Q: The target is the UPF0102 protein CEN91_290 from Candidatus Berkelbacteria, or possibly one domain of it: MTFFRKRLGRIGEDLACQHLQNNGYQILQRNYSNKIGEIDIISKKGDCLVFVEVKTKTQDEFGSPLEMIDLKKQRKLIKCIQYYFVENELNEDNVDCRIDAISVEVDYNGKLIHLEHIENAVER

The starting binder is a 67-residue minibinder: SRESLFVRIIKLLMDIIIDIANYIKHHHHHHHHHHHHDHDDDIIDDIVDSLIDLLIRLYRRYLRANQ

Predicted starting complex, target first:
Amino acid sequence: MTFFRKRLGRIGEDLACQHLQNNGYQILQRNYSNKIGEIDIISKKGDCLVFVEVKTKTQDEFGSPLEMIDLKKQRKLIKCIQYYFVENELNEDNVDCRIDAISVEVDYNGKLIHLEHIENAVER
Amino acid sequence: SRESLFVRIIKLLMDIIIDIANYIKHHHHHHHHHHHHDHDDDIIDDIVDSLIDLLIRLYRRYLRANQ
Repeated sequence: MTFFRKRLGRIGEDLACQHLQNNGYQILQRNYSNKIGEIDIISKKGDCLVFVEVKTKTQDEFGSPLEMIDLKKQRKLIKCIQYYFVENELNEDNVDCRIDAISVEVDYNGKLIHLEHIENAVER
Repeated sequence: SRESLFVRIIKLLMDIIIDIANYIKHHHHHHHHHHHHDHDDDIIDDIVDSLIDLLIRLYRRYLRANQ
């Protein structure tokens, strides 16, 4: 992965966080990881925990590629969140939560072109 | 405050299961002449997933019994 792609990924995550904050979300944690996997953003809106996966793409990617949701990645993410619940002694039955996806498209200089926020992108 | 001993045990078991699985997959890649072992990794992943699901069910039972 090139230095510019790492930097664009960080820019995309920052833009996603700003979007969430501007829309009434509280950012609880970024770049959470455990033995199972990683979660880009853990947030809260009202009493709902909102786990967010961020995808950043550039204008150098021709067309408008809609990234398909990989079922293996979805299952891994769900288990990663379950580990988070055990780690924090949370009960899934008593805590409202959901998994969202944010797609961030940036130009060659890292400026925002388009942001799409899909609520409940992964069904539990 | 104090974390329940049961929760610490559940977390430890999940960590051990994952560590053992990763160790097995790593040793298979290191010690084998070119074999197609991607199928074996999928089987290990399925076993790990089943064991984690069991531990999560026990955790949920514990929570219901204590709340």

Where do they meet?

A: The binder's two helices lie against a helical stretch of the target carrying K79, Q82, Y83 and V86. Nearby target loops supply K35 and I36, and a largely acidic run from E89 to D93. All structures and binding effects here are computed, not measured. Each trial mutates the binder and is compared with the reference, the best design so far.

Q: What does L63K do? Binder L63, in helix 2, rests against target N91.

A: The design ranks higher, and L63K enters the reference. Lysine keeps the N91 contact and adds a hydrogen bond to the target's E89 backbone. This polar loop may be a poor setting for leucine.

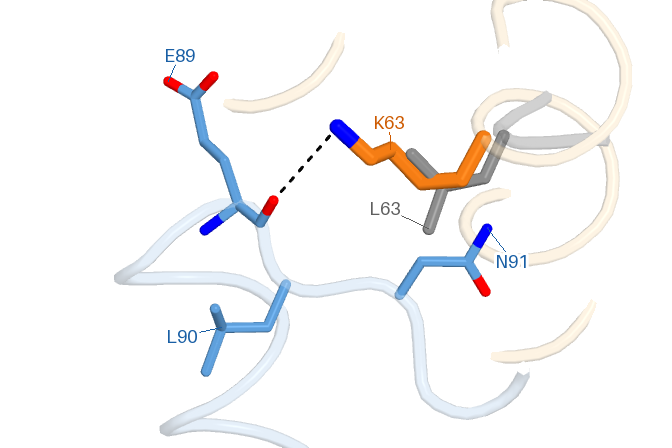
L63K beside target E89, L90 and N91, with the old side chain gray, the new one orange and target residues blue. These views use one predicted model apiece and draw its polar contacts as dashes; the text counts only contacts that most of the models share.

Q: And K63H/R64D? Besides K63's loop contacts, this involves R64's salt bridge to target D93.

A: The rank is about the same, so the reference stays. Histidine preserves both of lysine's contacts. D64 hydrogen-bonds to target N91 but puts negative charge near D93, while binder R60 takes up the bridge, possibly compensating.

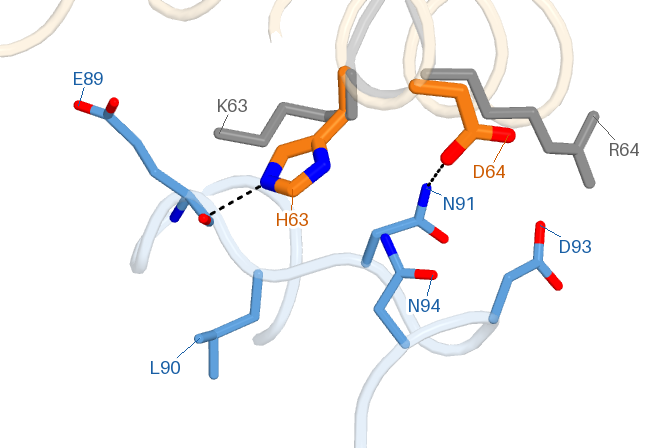
K63H/R64D with target E89, L90, N91, D93 and N94.

Q: Binder E3, in the opening loop, sits near the like charge of target E89. How does E3D fare?

A: It makes no real difference and is dropped. The shorter aspartate only grazes E89, but remains negative.

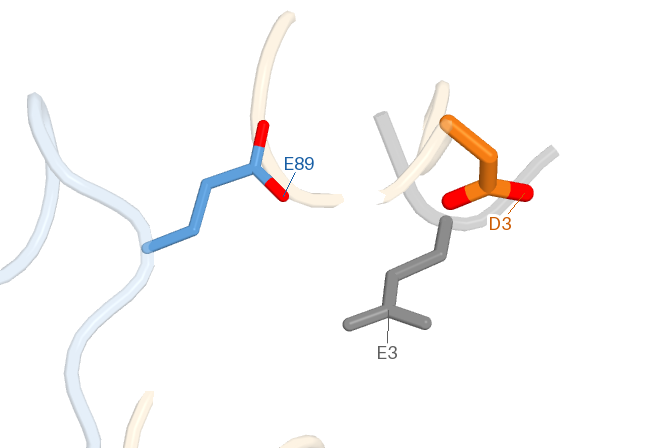
E3D near target E89.

Q: What about I56N/Y59I in helix 2? I56 lies against target Q82. Y59 touches target F85, V86 and E89 and hydrogen-bonds to the backbone of F85 and L90.

A: By the model, this binder is far less likely to bind, and its position becomes too uncertain to describe contacts. Losing a nonpolar side chain along with tyrosine's ring and hydroxyl plausibly undermines the helix's seating, though the effects can't be separated.

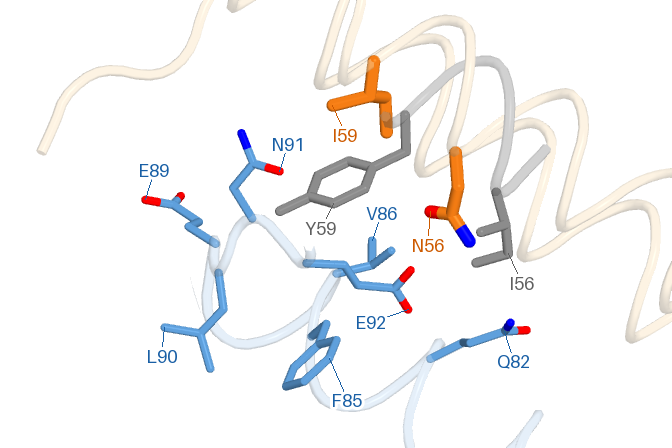
I56N/Y59I with target Q82, F85, V86 and the E89 to E92 loop.

Q: D19Y/Y59F changes that tyrosine again, along with D19, which bridges from helix 1 to target K35. What happens?

A: The design ranks much lower. Y19 finds no lasting partner, and F59 retains only target V86. Phenylalanine has no hydroxyl to offer the backbone, and tyrosine no negative charge for K35, so either loss could be responsible.

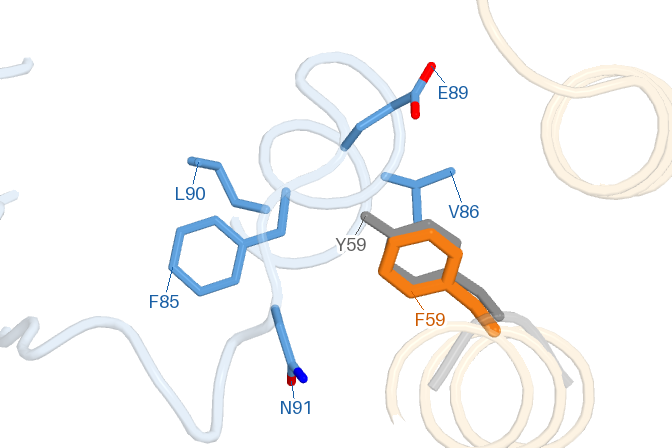
Y59F with target F85, V86, E89, L90 and N91.

Q: How about K11F/D15F in helix 1? K11 lies against target Y83 and E87, while D15 touches K35 and hydrogen-bonds to Y83.

A: Binding becomes much less likely in the model, with no reliable placement of the binder. The rings may crowd Y83, and phenylalanine cannot replace aspartate's hydrogen bond.

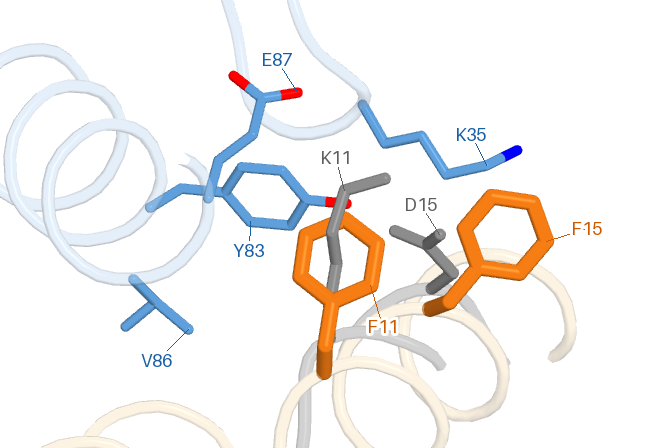
K11F/D15F with target K35, Y83, V86 and E87.

Q: What if K63A removes the lysine that touches target N91 and hydrogen-bonds to E89's backbone?

A: The rank holds about level, and K63 stays. Alanine still touches N91 but loses the hydrogen bond, and binder Y59 loses its bond to target F85. With lysine, histidine and alanine all tolerated, the earlier gain may owe more to removing leucine than to a new bond.

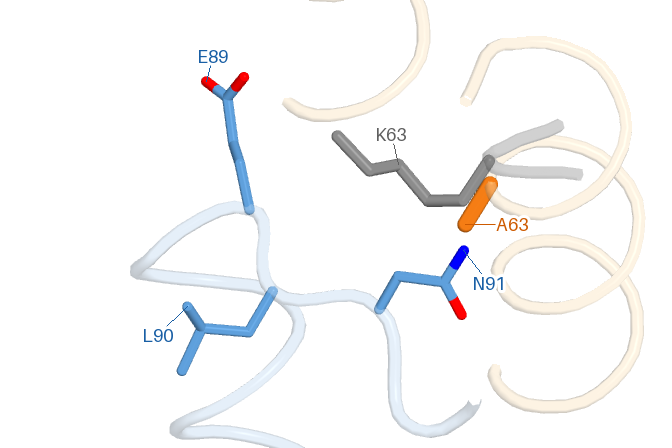
K63A beside target E89, L90 and N91.

Q: D49V/R60Y changes helix 2, where D49 lies against target K79 and R60 forms a salt bridge with target E92. What is the result?

A: It ranks far below the reference, and the model cannot settle on an arrangement. Each mutation removes a charge that complements its surroundings, a plausible cause, though neither is tested alone.

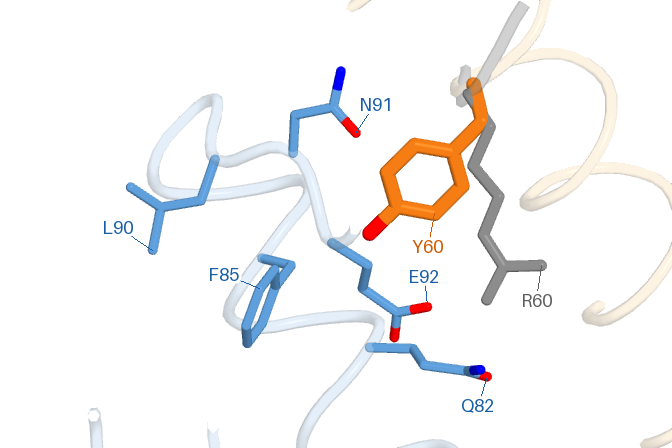
R60Y with target Q82, F85, L90, N91 and E92.

Q: D42, early in helix 2, bridges to target K72. What does D42N do?

A: Essentially nothing to the rank, so it is not kept. Neutral asparagine scarcely reaches K72, suggesting this outlying bridge contributes little.

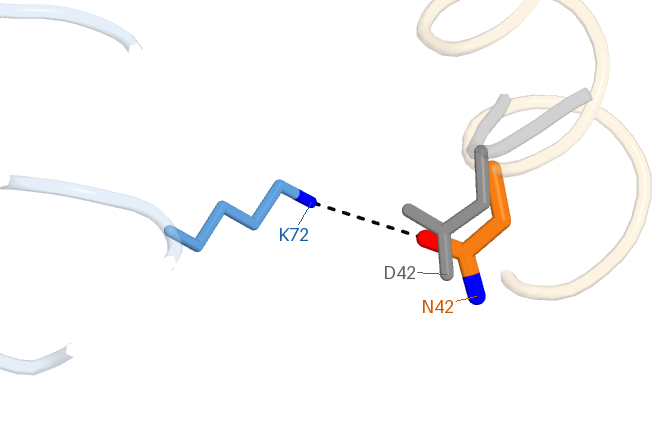
D42N near target K72.

Q: And E3R/D15H? E3 faces the like charge of target E89, and D15 meets target K35 and hydrogen-bonds to Y83.

A: The model makes this design far less likely to bind. R3 does form a salt bridge with E89, but H15 keeps only K35, and binder K11, M14 and I18 lose contacts with target Y83, V86 and I36, respectively. The disruption around position 15 may outweigh the new bridge, though R3 could also contribute.

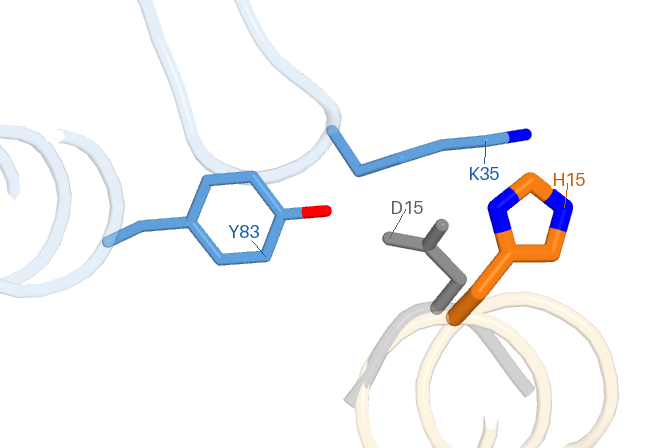
D15H with target K35 and Y83.

Q: What about D42A, at the aspartate paired with target K72?

A: It ties with the reference, which stands. Alanine makes no persistent contact, further evidence that this bridge is dispensable.

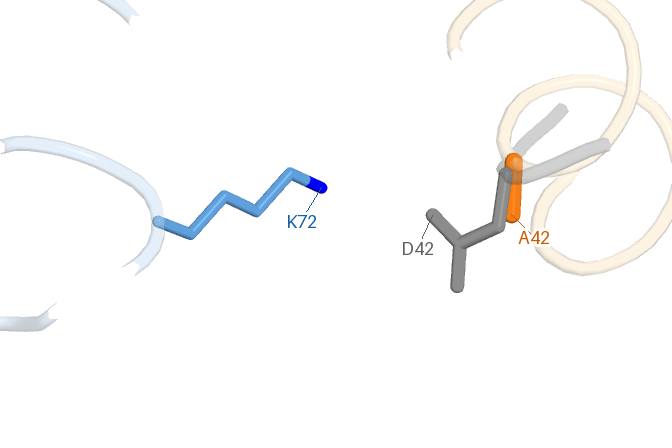
D42A near target K72.

Q: D42E/R60K alters the partners of target K72 and E92 while preserving both charges. How does it rank?

A: About the same, and neither mutation is adopted. E42 only brushes K72, while K60 bridges to both target E92 and D93. Either basic side chain seems to serve this acidic loop.

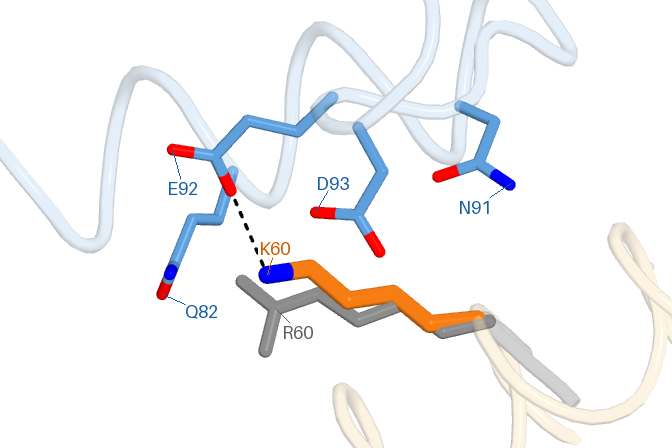
R60K with target Q82, N91, E92 and D93.

Q: What happens with D15S/D53N? D15 engages target K35 and Y83, and D53, in helix 2, bridges to target K79.

A: The design ranks lower. S15 touches K35 without the Y83 hydrogen bond, N53 trades its salt bridge for a hydrogen bond, and binder M14 leaves target V86. Both lysines lose a negative neighbor, which may explain the drop. Every replacement of D15 so far accompanies a decline, though always alongside another mutation.

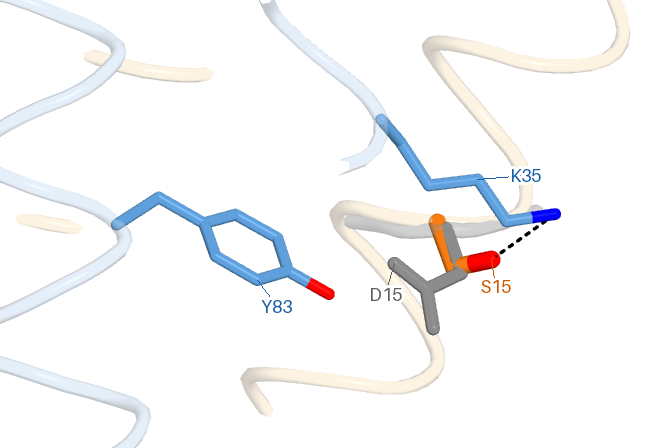
D15S with target K35 and Y83.

Q: I10, in helix 1, only skims target V86. What does I10V do?

A: The rank is effectively unchanged, so I10 stays. Valine also skims V86. Binder V7 and M14 lose contacts, perhaps offset by new links from binder R60 and Q67 to target D93 and N94.

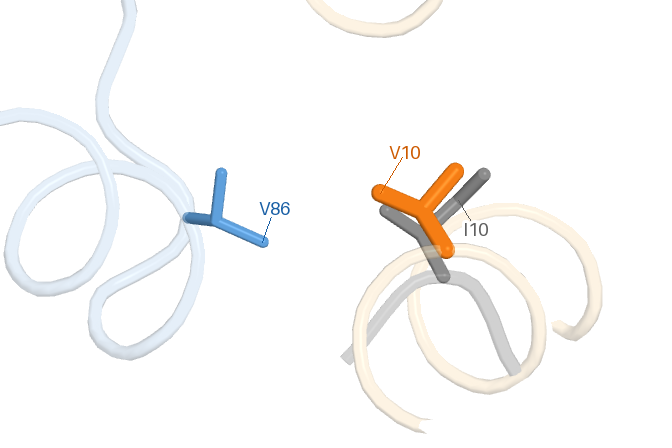
I10V near target V86.

Q: How does E3Q/I52Y fare? E3 is near the negative target E89, and I52, in helix 2, lies against target K79.

A: It is more likely to bind, by the model, and both mutations join L63K in the reference. Q3 hydrogen-bonds to target E89 and the E87 backbone. Y52 reaches target I36 as well as K79, while binder I10 and K11 settle against target V86, though some other contacts lapse. Relieved repulsion and broader packing could each help, and the trial does not separate them.

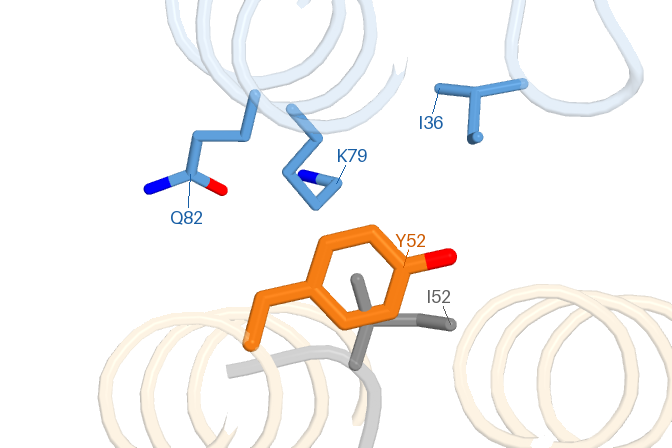
I52Y with target I36, K79 and Q82.

Q: And D45E/Y52D? D45, in helix 2, has a backbone hydrogen bond with target R75, and Y52 spans target I36 and K79.

A: That ranks far lower. E45 holds no stable contact, D52 hardly reaches K79, and binder I10 and M14 come off target V86. Despite the lysine nearby, position 52 appears to need nonpolar bulk more than an opposite charge, although D45E may share the cost.

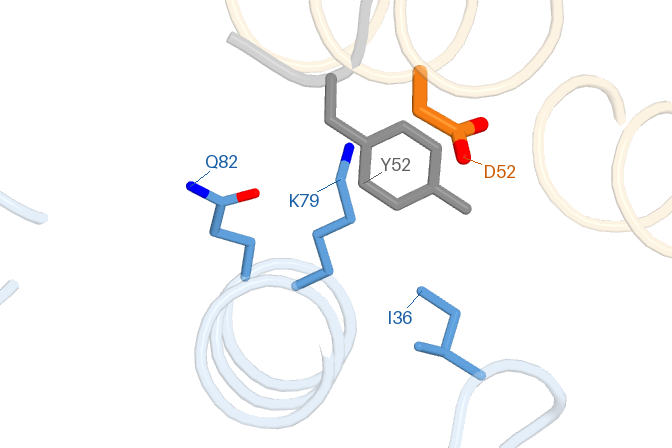
Y52D with target I36, K79 and Q82.

Q: What about K11L/D19E? K11 now lies against target V86 and E87, and D19 bridges to target K35.

A: The design ranks higher and becomes the reference. L11 contacts target Y83 as well as V86 and E87, and E19 preserves the bridge. Binder V7 gains contacts with target V86 and E89, while binder M14 leaves V86 and K63 loses a salt bridge to E89. Leucine may fit this partly nonpolar patch without the crowding suspected for phenylalanine, but glutamate's longer reach could matter too.

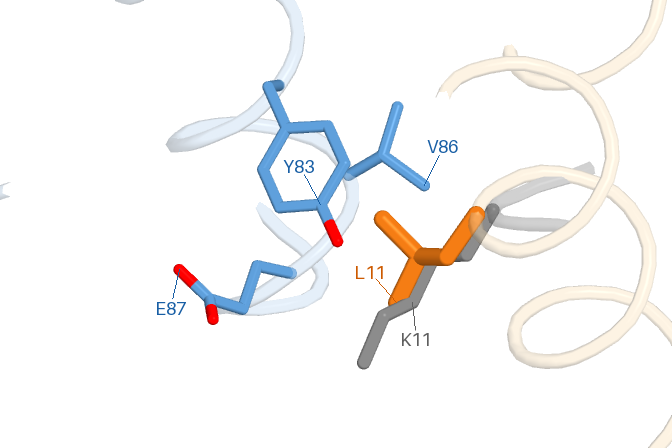
K11L with target Y83, V86 and E87.

Q: H39I/R57D changes helix 2 residues that have no consistent contact with the target. What is the effect?

A: The design comes out about level and is not kept. Neither new residue engages the target, which probably explains why even a charge reversal is tolerated.

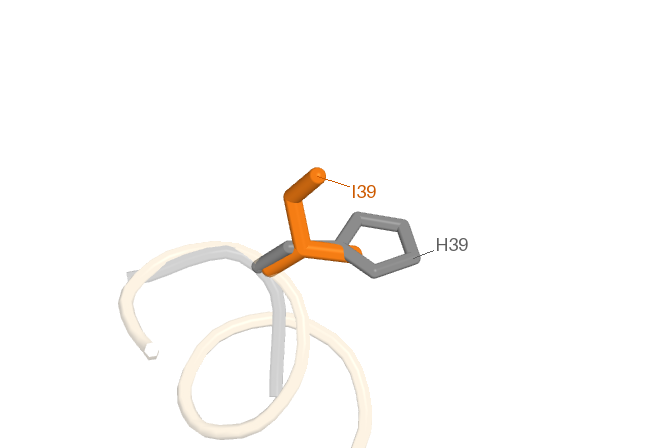
H39I, with no target residue close enough to draw.

Q: And S1H, at the binder's tip, where serine has no regular target partner?

A: There is no appreciable change in rank, and S1 stays. Histidine finds no lasting partner either.

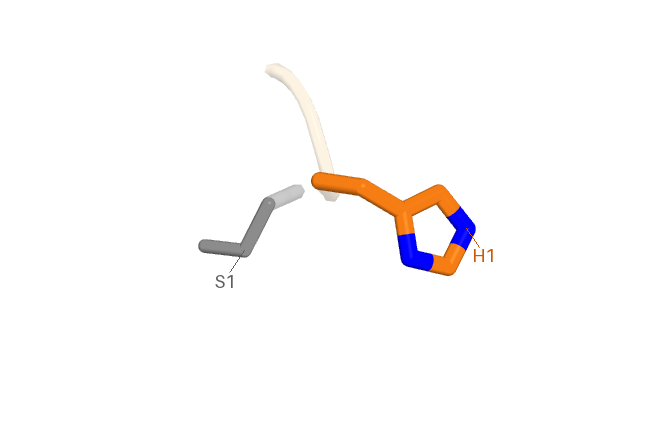
S1H, with no target residue near enough to show.

Q: Which design is best overall?

A: The one carrying E3Q/K11L/D19E/I52Y/L63K. It ranks far higher than the start, and its predicted interface is confident: SRQSLFVRIILLLMDIIIEIANYIKHHHHHHHHHHHHDHDDDIIDDIVDSLYDLLIRLYRRYKRANQ

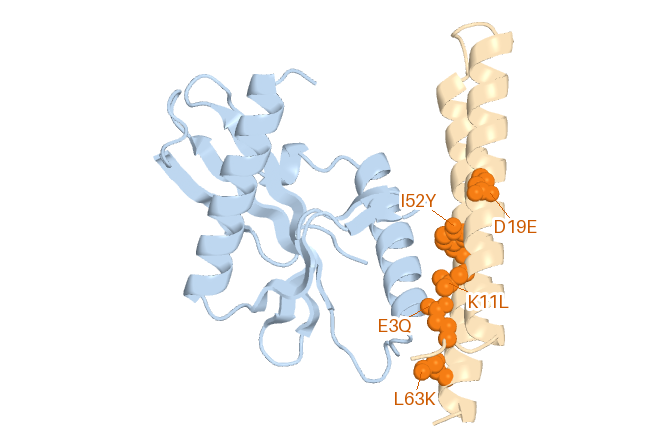
The final complex, with the target pale blue, the binder pale orange and side chains that differ from the start as orange spheres.

Q: What does this target want from a binder?

A: The predictions favor a nonpolar center with matched polar partners around it, though much of the evidence comes from paired mutations. Binder V7, I10, L11 and M14 cover the target patch around Y83 and V86, I18 and Y52 meet target I36, and I56 rests on target Q82. Tyrosine is favored at 59, where it both packs and hydrogen-bonds to the target's loop backbone.

Around that center, the model prefers aspartate at binder 15 for target Y83 and K35, an acid at 19 for K35, and acids at 49 and 53 near target K79, with D46 and D49 also pairing with target R75. Binder 60 suits arginine or lysine for target E92 and D93, and neutral glutamine suits position 3 beside target E89. Position 63 accepts lysine, histidine or alanine, while 1, 39, 42 and 57 seem to matter little.

The predictions argue against leucine at 63 and against designs that replace D15 or Y59, put a small acid at 52, make 56 small and polar, or trade the charges at 19, 49 and 60 for uncharged, greasier side chains.